# An antibody Fv against a bacterial DUF2188 domain-containing protein

Target sequence: MASREQNEHKFTHWVTLPGGGRRYWLEISGRHGWYARYVKEVDATEQTTRFCQEIYNPSGELVEVHEKFPTDKGHRKVR

Starting Fv: VH: EVKLVESGGGLVKPGGSLKLSCTASGITLSESFTSWVRQIPEKRLEWVASITVDSDIYYPDSVKGRFTISRDNVRNILYLQMSSLRSEDTALYYCARRSNTDYWGQGTLVTVSS VL: DIVMTQAAFSNPVTLGTSASISCRSTKSDGIYGFGSELYWYLQKPGQSPQLLIYQHPESASGVPDRFSSSGSGTDFTLRISRVEAEDVGVYYCAQEHYDYYTFGGGTKLEIK

The site combines a strand surface, including Arg31, Trp34, Ile55 and Glu64, with a loop running from Pro70 to Lys77. In the starting design, VL covers the strands, while VH lies mainly along the loop.

Antibody residues carry a VH or VL label, and unlabelled residues belong to the target. Numbering is sequential along each chain. All structures and binding outcomes here are computed predictions, not measurements.

## Around Glu64 and the neighbouring loop

The first step changes VL Tyr98 to Asn, and predicted binding stays about the same. The amide keeps the hydrogen bond to Glu64 but gives up the ring's packing against Glu64 and His75, so that packing seems dispensable here.

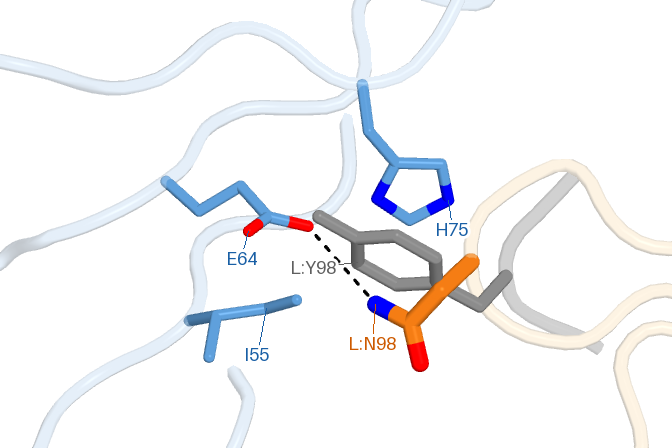
VL Tyr98 to Asn beside Ile55, Glu64 and His75, with the old side chain gray, the new one orange and target residues blue. Here and below, any dashes link polar atoms that lie close in one sampled model; a bond that most other predictions lack is treated as absent in the text.

Changing VL Glu58 to Asp and VL Tyr98 to Lys also leaves the modelled interaction level. The aspartate pairs with Lys10 as well as Lys40, and the lysine forms a salt bridge with Glu64. VL Gly30 loses its backbone hydrogen bond to Arg31, and the extra charge pairs bring no net benefit.

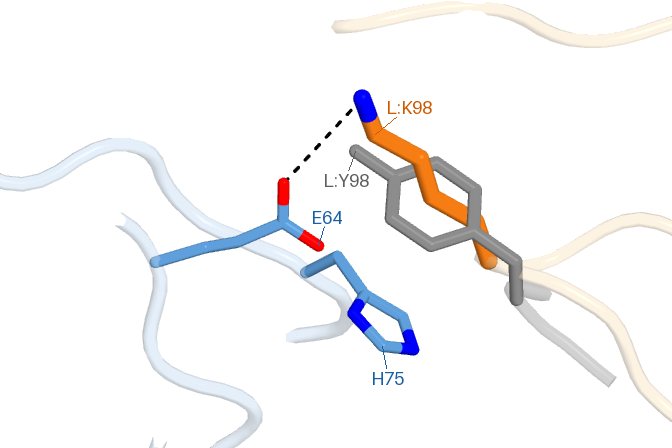
VL Tyr98 to Lys, with Glu64 and His75.

VH Asn100 to Asp has no appreciable effect on predicted binding. These similarly shaped side chains both rest against Phe69, and the new charge finds no partner.

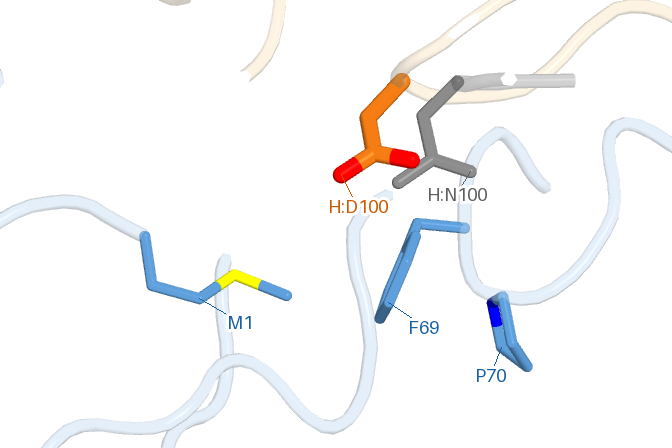
VH Asn100 to Asp near Met1, Phe69 and Pro70.

With VH Glu31 to Arg and VH Thr52 to Asn, modelled binding again holds steady. VH position 31 only grazes the loop with either charge. The asparagine gains a hydrogen bond to the His75 backbone, perhaps offset by the loss of VL hydrogen bonds to Tyr38, Glu64 and Lys68.

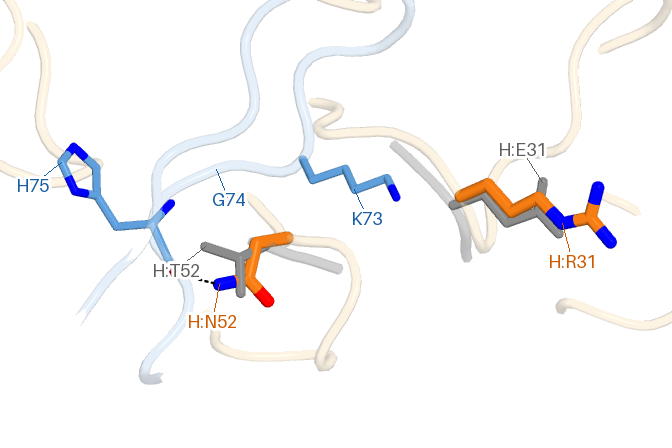
VH Thr52 to Asn and VH Glu31 to Arg, with Lys73, Gly74 and His75.

Combining VH Val53 to Phe, VL Glu58 to Leu and VL Tyr98 to Phe is predicted to weaken binding greatly. The complex cannot be placed reliably, so only the old contacts offer clues. The VL replacements remove the groups that bond to Lys40 and Glu64, while a ring at VH position 53 may crowd Lys73.

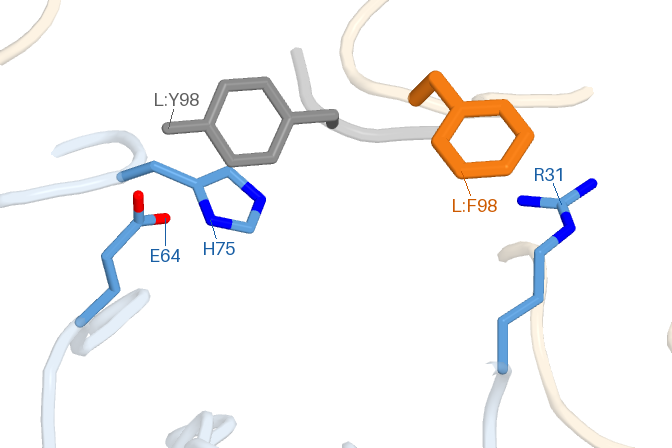
VL Tyr98 to Phe laid onto the earlier design's pose, with Arg31, Glu64 and His75.

VH Arg98 to Gly with VL Tyr98 to His leaves predicted binding essentially unchanged. Histidine preserves the tyrosine's contacts with Glu64 and His75. Glycine gives up the Asp72 salt bridge, but neighbouring VH Ser99 now hydrogen-bonds to Asp72 and His66, which may compensate. No replacement has yet been kept.

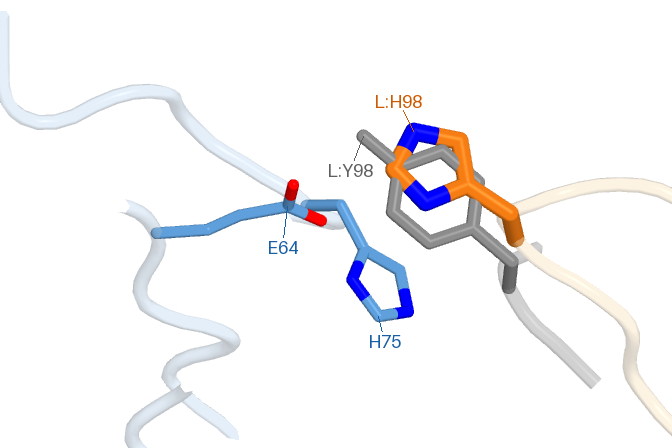
VL Tyr98 to His beside Glu64 and His75.

VH Phe33 to Tyr is predicted to strengthen binding, giving a new best design so far. Both residues make a main-chain hydrogen bond with Asp72 and lie against Asp72, Lys73 and Gly74. Elsewhere, VL Glu58 gains packing against Phe51, but the contacts do not reveal why the added hydroxyl helps.

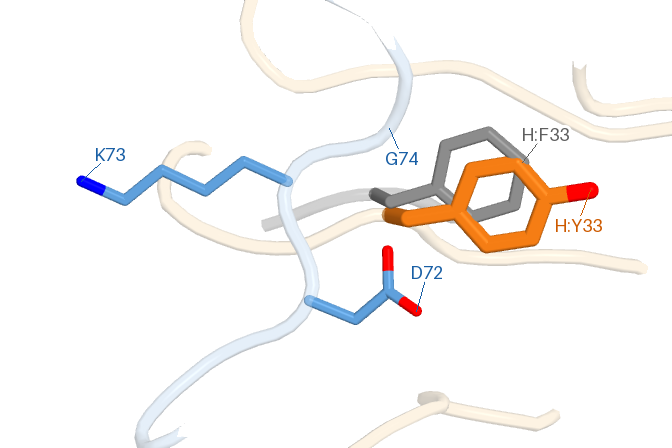
VH Phe33 to Tyr against Asp72, Lys73 and Gly74.

## The VL loops and the edges of the site

With VH Tyr33 carried forward, VL Glu58 to Trp makes the modelled interaction weaker. The indole packs against Lys10, Phe11 and Phe51, but the salt bridge to Lys40 disappears, as do VL hydrogen bonds to Lys10 and Lys68. The added packing apparently cannot repay those polar losses.

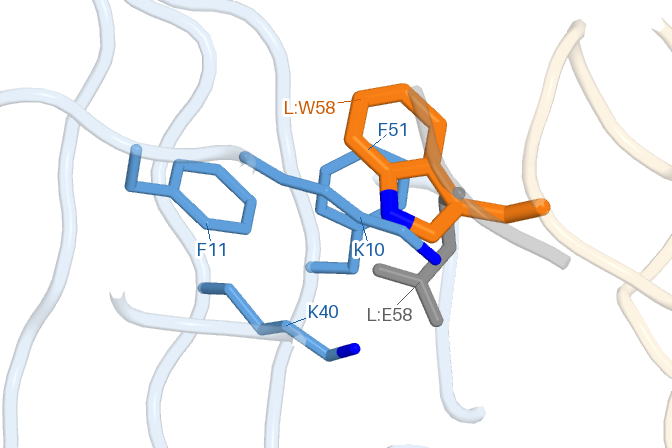
VL Glu58 to Trp among Lys10, Phe11, Lys40 and Phe51.

Next come VL Asp99 to Asn and VL Tyr100 to Phe, with little change in predicted binding. Asparagine keeps the hydrogen bond to the His75 backbone, which needs no negative charge. Neither ring at VL position 100 makes lasting contact with the target.

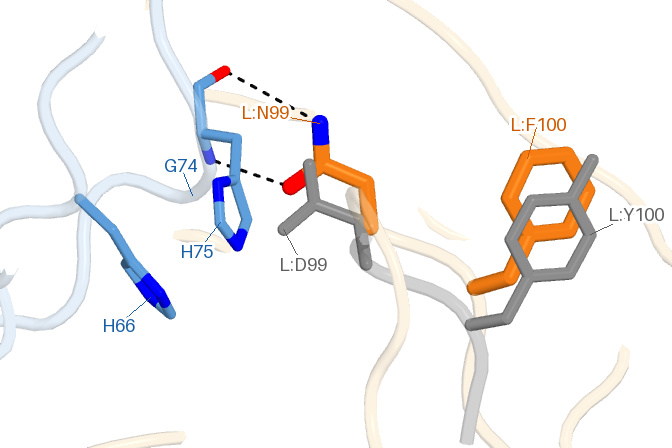
VL Asp99 to Asn and VL Tyr100 to Phe, with His66, Gly74 and His75.

VH Glu31 to Tyr together with VL Gly33 to Asp is predicted to weaken binding. Both positions only brush the target, before and after. However, VL Tyr32 loses its main-chain hydrogen bond with Arg31. Replacing the flexible glycine next door may strain that loop, although the two replacements are not tested separately.

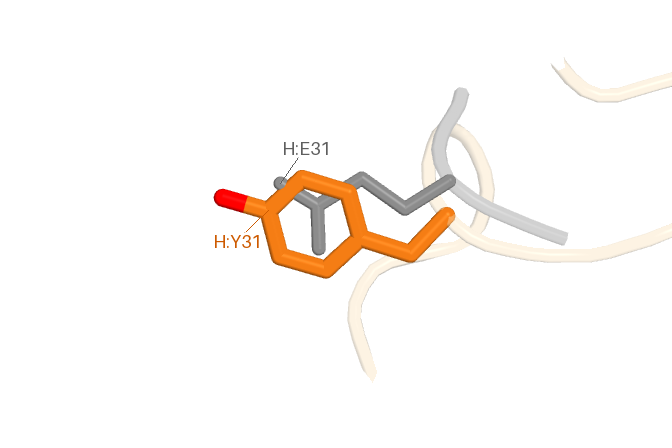
VH Glu31 to Tyr, with no target residue close enough to be drawn.

After VL Tyr32 to Lys and VL Tyr54 to Leu, the modelled interaction gets weaker. Lysine retains the contacts with Arg31 and Trp34 and turns the Glu64 hydrogen bond into a salt bridge, but no longer packs against Ile55. The leucine, in the framework, still meets Phe51. Losing either aromatic ring could be responsible.

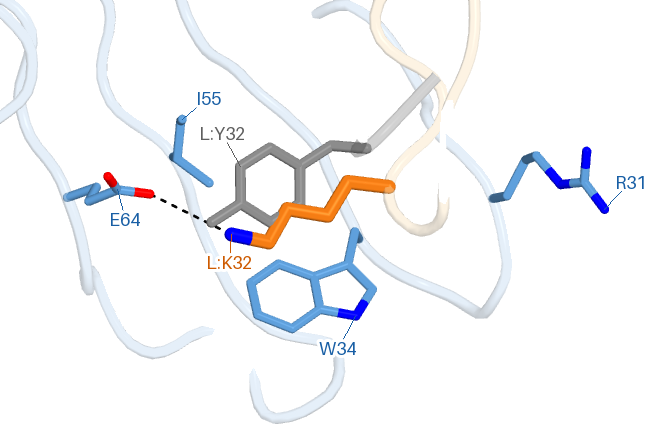
VL Tyr32 to Lys, with Arg31, Trp34, Ile55 and Glu64.

On its own, VL Asp99 to Arg is predicted to weaken binding. Arginine reaches Glu64 for a salt bridge, but abandons the hydrogen bond to the His75 backbone and brings positive charge close to Lys77. Since asparagine is tolerated, this position seems to suit a short polar side chain.

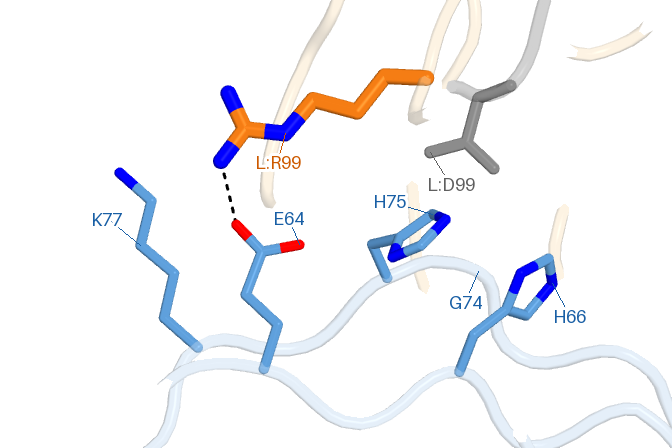
VL Asp99 to Arg among Glu64, His66, Gly74, His75 and Lys77.

## CDR-H2 and the stretch from Lys73 to His75

The next step combines VH Thr52 to Arg, VL Tyr32 to Pro and VL Gly33 to Ser, and the modelled interaction gets much weaker. No dependable arrangement of the complex emerges. Proline removes the ring that lay on Trp34 and Ile55 and, lacking an amide hydrogen, may disrupt backbone pairing with Arg31. Arginine could also be too large beside Gly74.

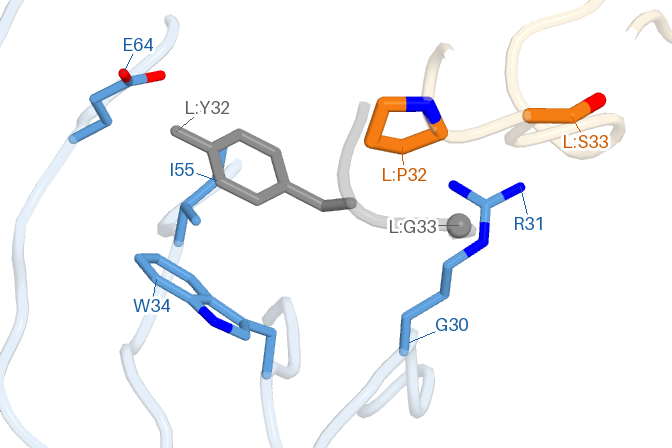
VL Tyr32 to Pro and VL Gly33 to Ser laid onto the earlier design's pose, with Arg31, Trp34, Ile55 and Glu64.

VH Thr52 to Met with VH Val53 to Tyr is predicted to weaken binding sharply, again leaving the binding geometry uncertain. The original residues sit directly against Gly74 and Lys73. As with the earlier phenylalanine at VH position 53, extra bulk may keep the backbones apart, though neither aromatic is tried alone.

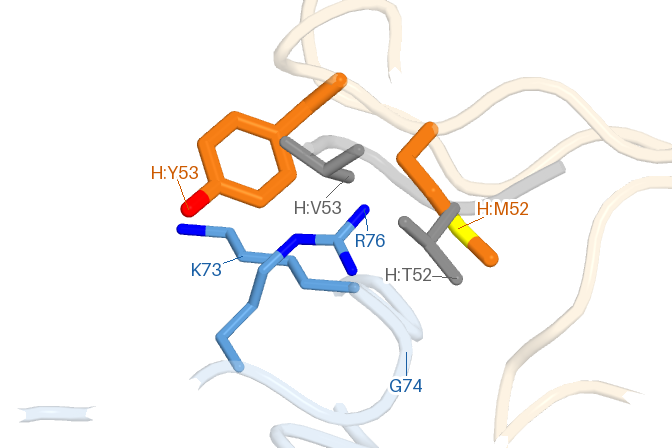
VH Val53 to Tyr and VH Thr52 to Met, with Lys73, Gly74 and Arg76.

VH Val53 to Ala with VL Asp99 to Asn makes the modelled interaction stronger, and both join VH Tyr33 in the best design so far. The hydrogen bonds to the Lys73 and His75 backbones persist. Elsewhere, VL Glu37 trades Tyr38 for His66, and VL Glu58 pairs with Lys10. The asparagine's earlier neutral showing hints that the smaller alanine helps, but that step also included another replacement.

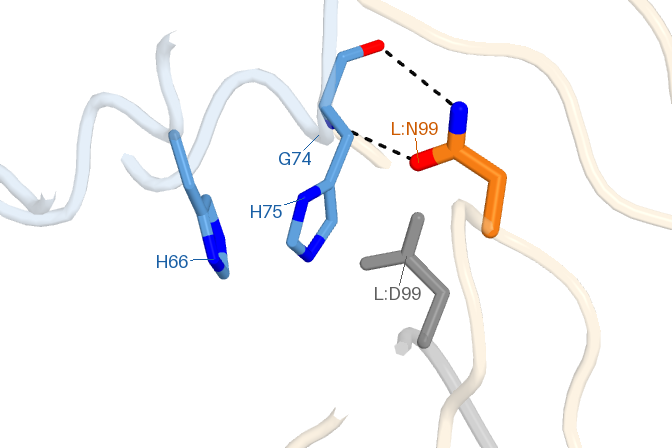
VL Asp99 to Asn beside His66, Gly74 and His75.

## CDR-H1 and CDR-L3 along the target loop

From this design, VH Tyr33 to Leu plus VL Tyr98 to His is predicted to weaken binding greatly. Leucine keeps the backbone bond with Asp72, yet Asp72 loses its salt bridge to VH Arg98 and its hydrogen bond to VL Tyr54. The histidine only skims Glu64 and His75 and lacks the tyrosine's hold on Lys77. Because histidine was tolerated earlier, suspicion leans toward the leucine.

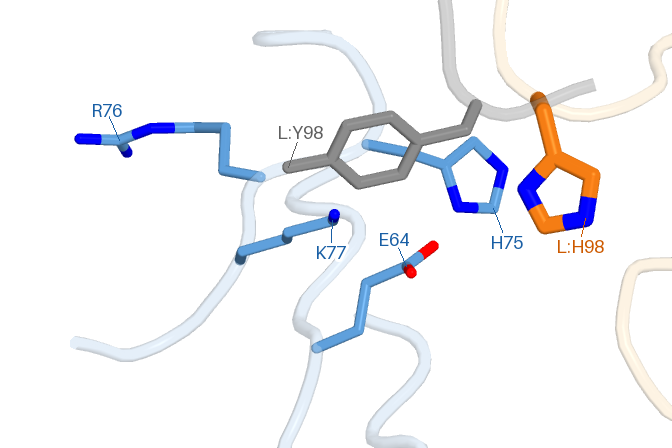
VL Tyr98 to His, with Glu64, His75, Arg76 and Lys77.

With VH Ser32 to Asn, VH Tyr33 to Leu and VL Ile31 to Glu, the modelled interaction gets much weaker. The asparagine settles against Thr71, while the glutamate hardly reaches Arg31. VL Tyr54 again loses its hydrogen bond to Asp72, along with one to the Lys68 backbone. The recurring leucine suggests, without proving, that VH position 33 needs its ring.

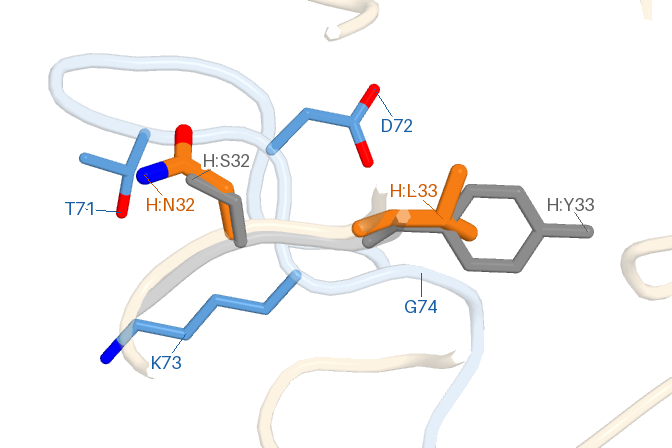
VH Tyr33 to Leu and VH Ser32 to Asn along Thr71, Asp72, Lys73 and Gly74.

Combining VH Ser32 to Asn, VH Thr52 to Asn and VL Tyr98 to His is predicted to strengthen binding, and all three are kept. Two marginal positions now engage the loop: VH Asn32 packs against Thr71, and VH Asn52 hydrogen-bonds to the His75 backbone. VL His98 exchanges the tyrosine's packing and Lys77 contact for a hydrogen bond to Glu64. Each has appeared before in a combination that brought no gain, so the credit belongs to the set.

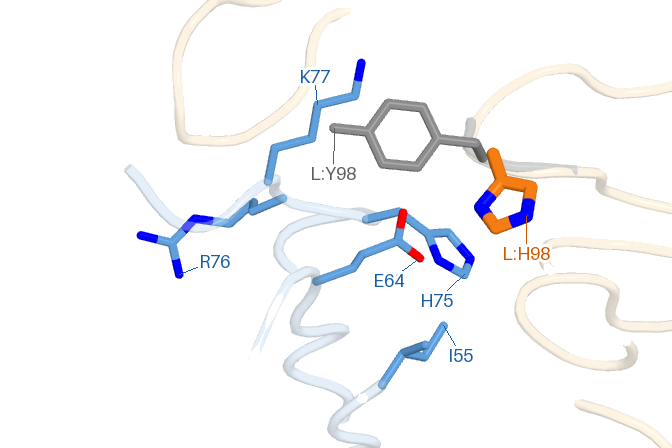
VL Tyr98 to His among Ile55, Glu64, His75, Arg76 and Lys77.

## The whole interface

The best design overall carries VH Asn32, VH Tyr33, VH Asn52, VH Ala53, VL His98 and VL Asn99. It is predicted to bind much more strongly than the starting Fv, with moderate confidence in the modelled interface.

Its sequence: VH: EVKLVESGGGLVKPGGSLKLSCTASGITLSENYTSWVRQIPEKRLEWVASINADSDIYYPDSVKGRFTISRDNVRNILYLQMSSLRSEDTALYYCARRSNTDYWGQGTLVTVSS VL: DIVMTQAAFSNPVTLGTSASISCRSTKSDGIYGFGSELYWYLQKPGQSPQLLIYQHPESASGVPDRFSSSGSGTDFTLRISRVEAEDVGVYYCAQEHHNYYTFGGGTKLEIK

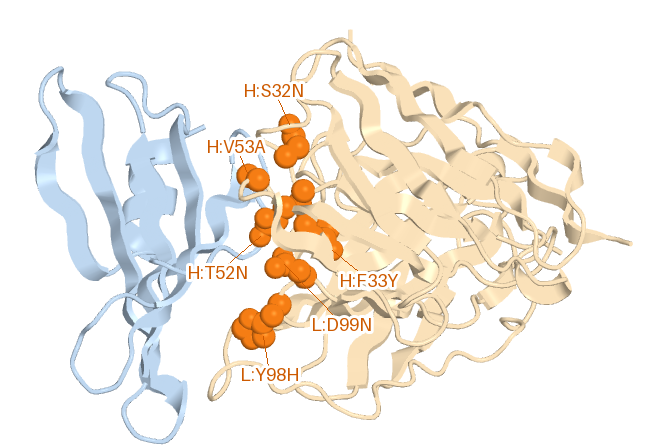
The whole final complex, with the target pale blue, the binder pale orange and side chains that differ from the start as orange spheres.

The predictions favor a binder that follows the target backbone closely from Asp72 to His75. That means an aromatic at VH position 33, preferably tyrosine, the only gain traced to a single replacement. It also appears to mean a small side chain at VH position 53 and short hydrogen-bonding ones at VH position 52 and VL position 99.

On the strands, VL Tyr32 and VL Phe34 cover the patch around Trp34 and Ile55, while VL position 98 accepts several polar partners for Glu64. Salt bridges join VH Asp54 to Arg76, VL Asp29 to Arg31 and VH Arg98 to Asp72, though the first two are untested and the last seems replaceable.

The predictions disfavor tryptophan at VL position 58 and arginine at VL position 99. Less directly, combined replacements argue against bulk at VH positions 52 and 53, leucine at VH position 33, and disturbing VL Tyr32 or VL Gly33. At this site, a close fit to the backbone appears to be worth more than an extra salt bridge.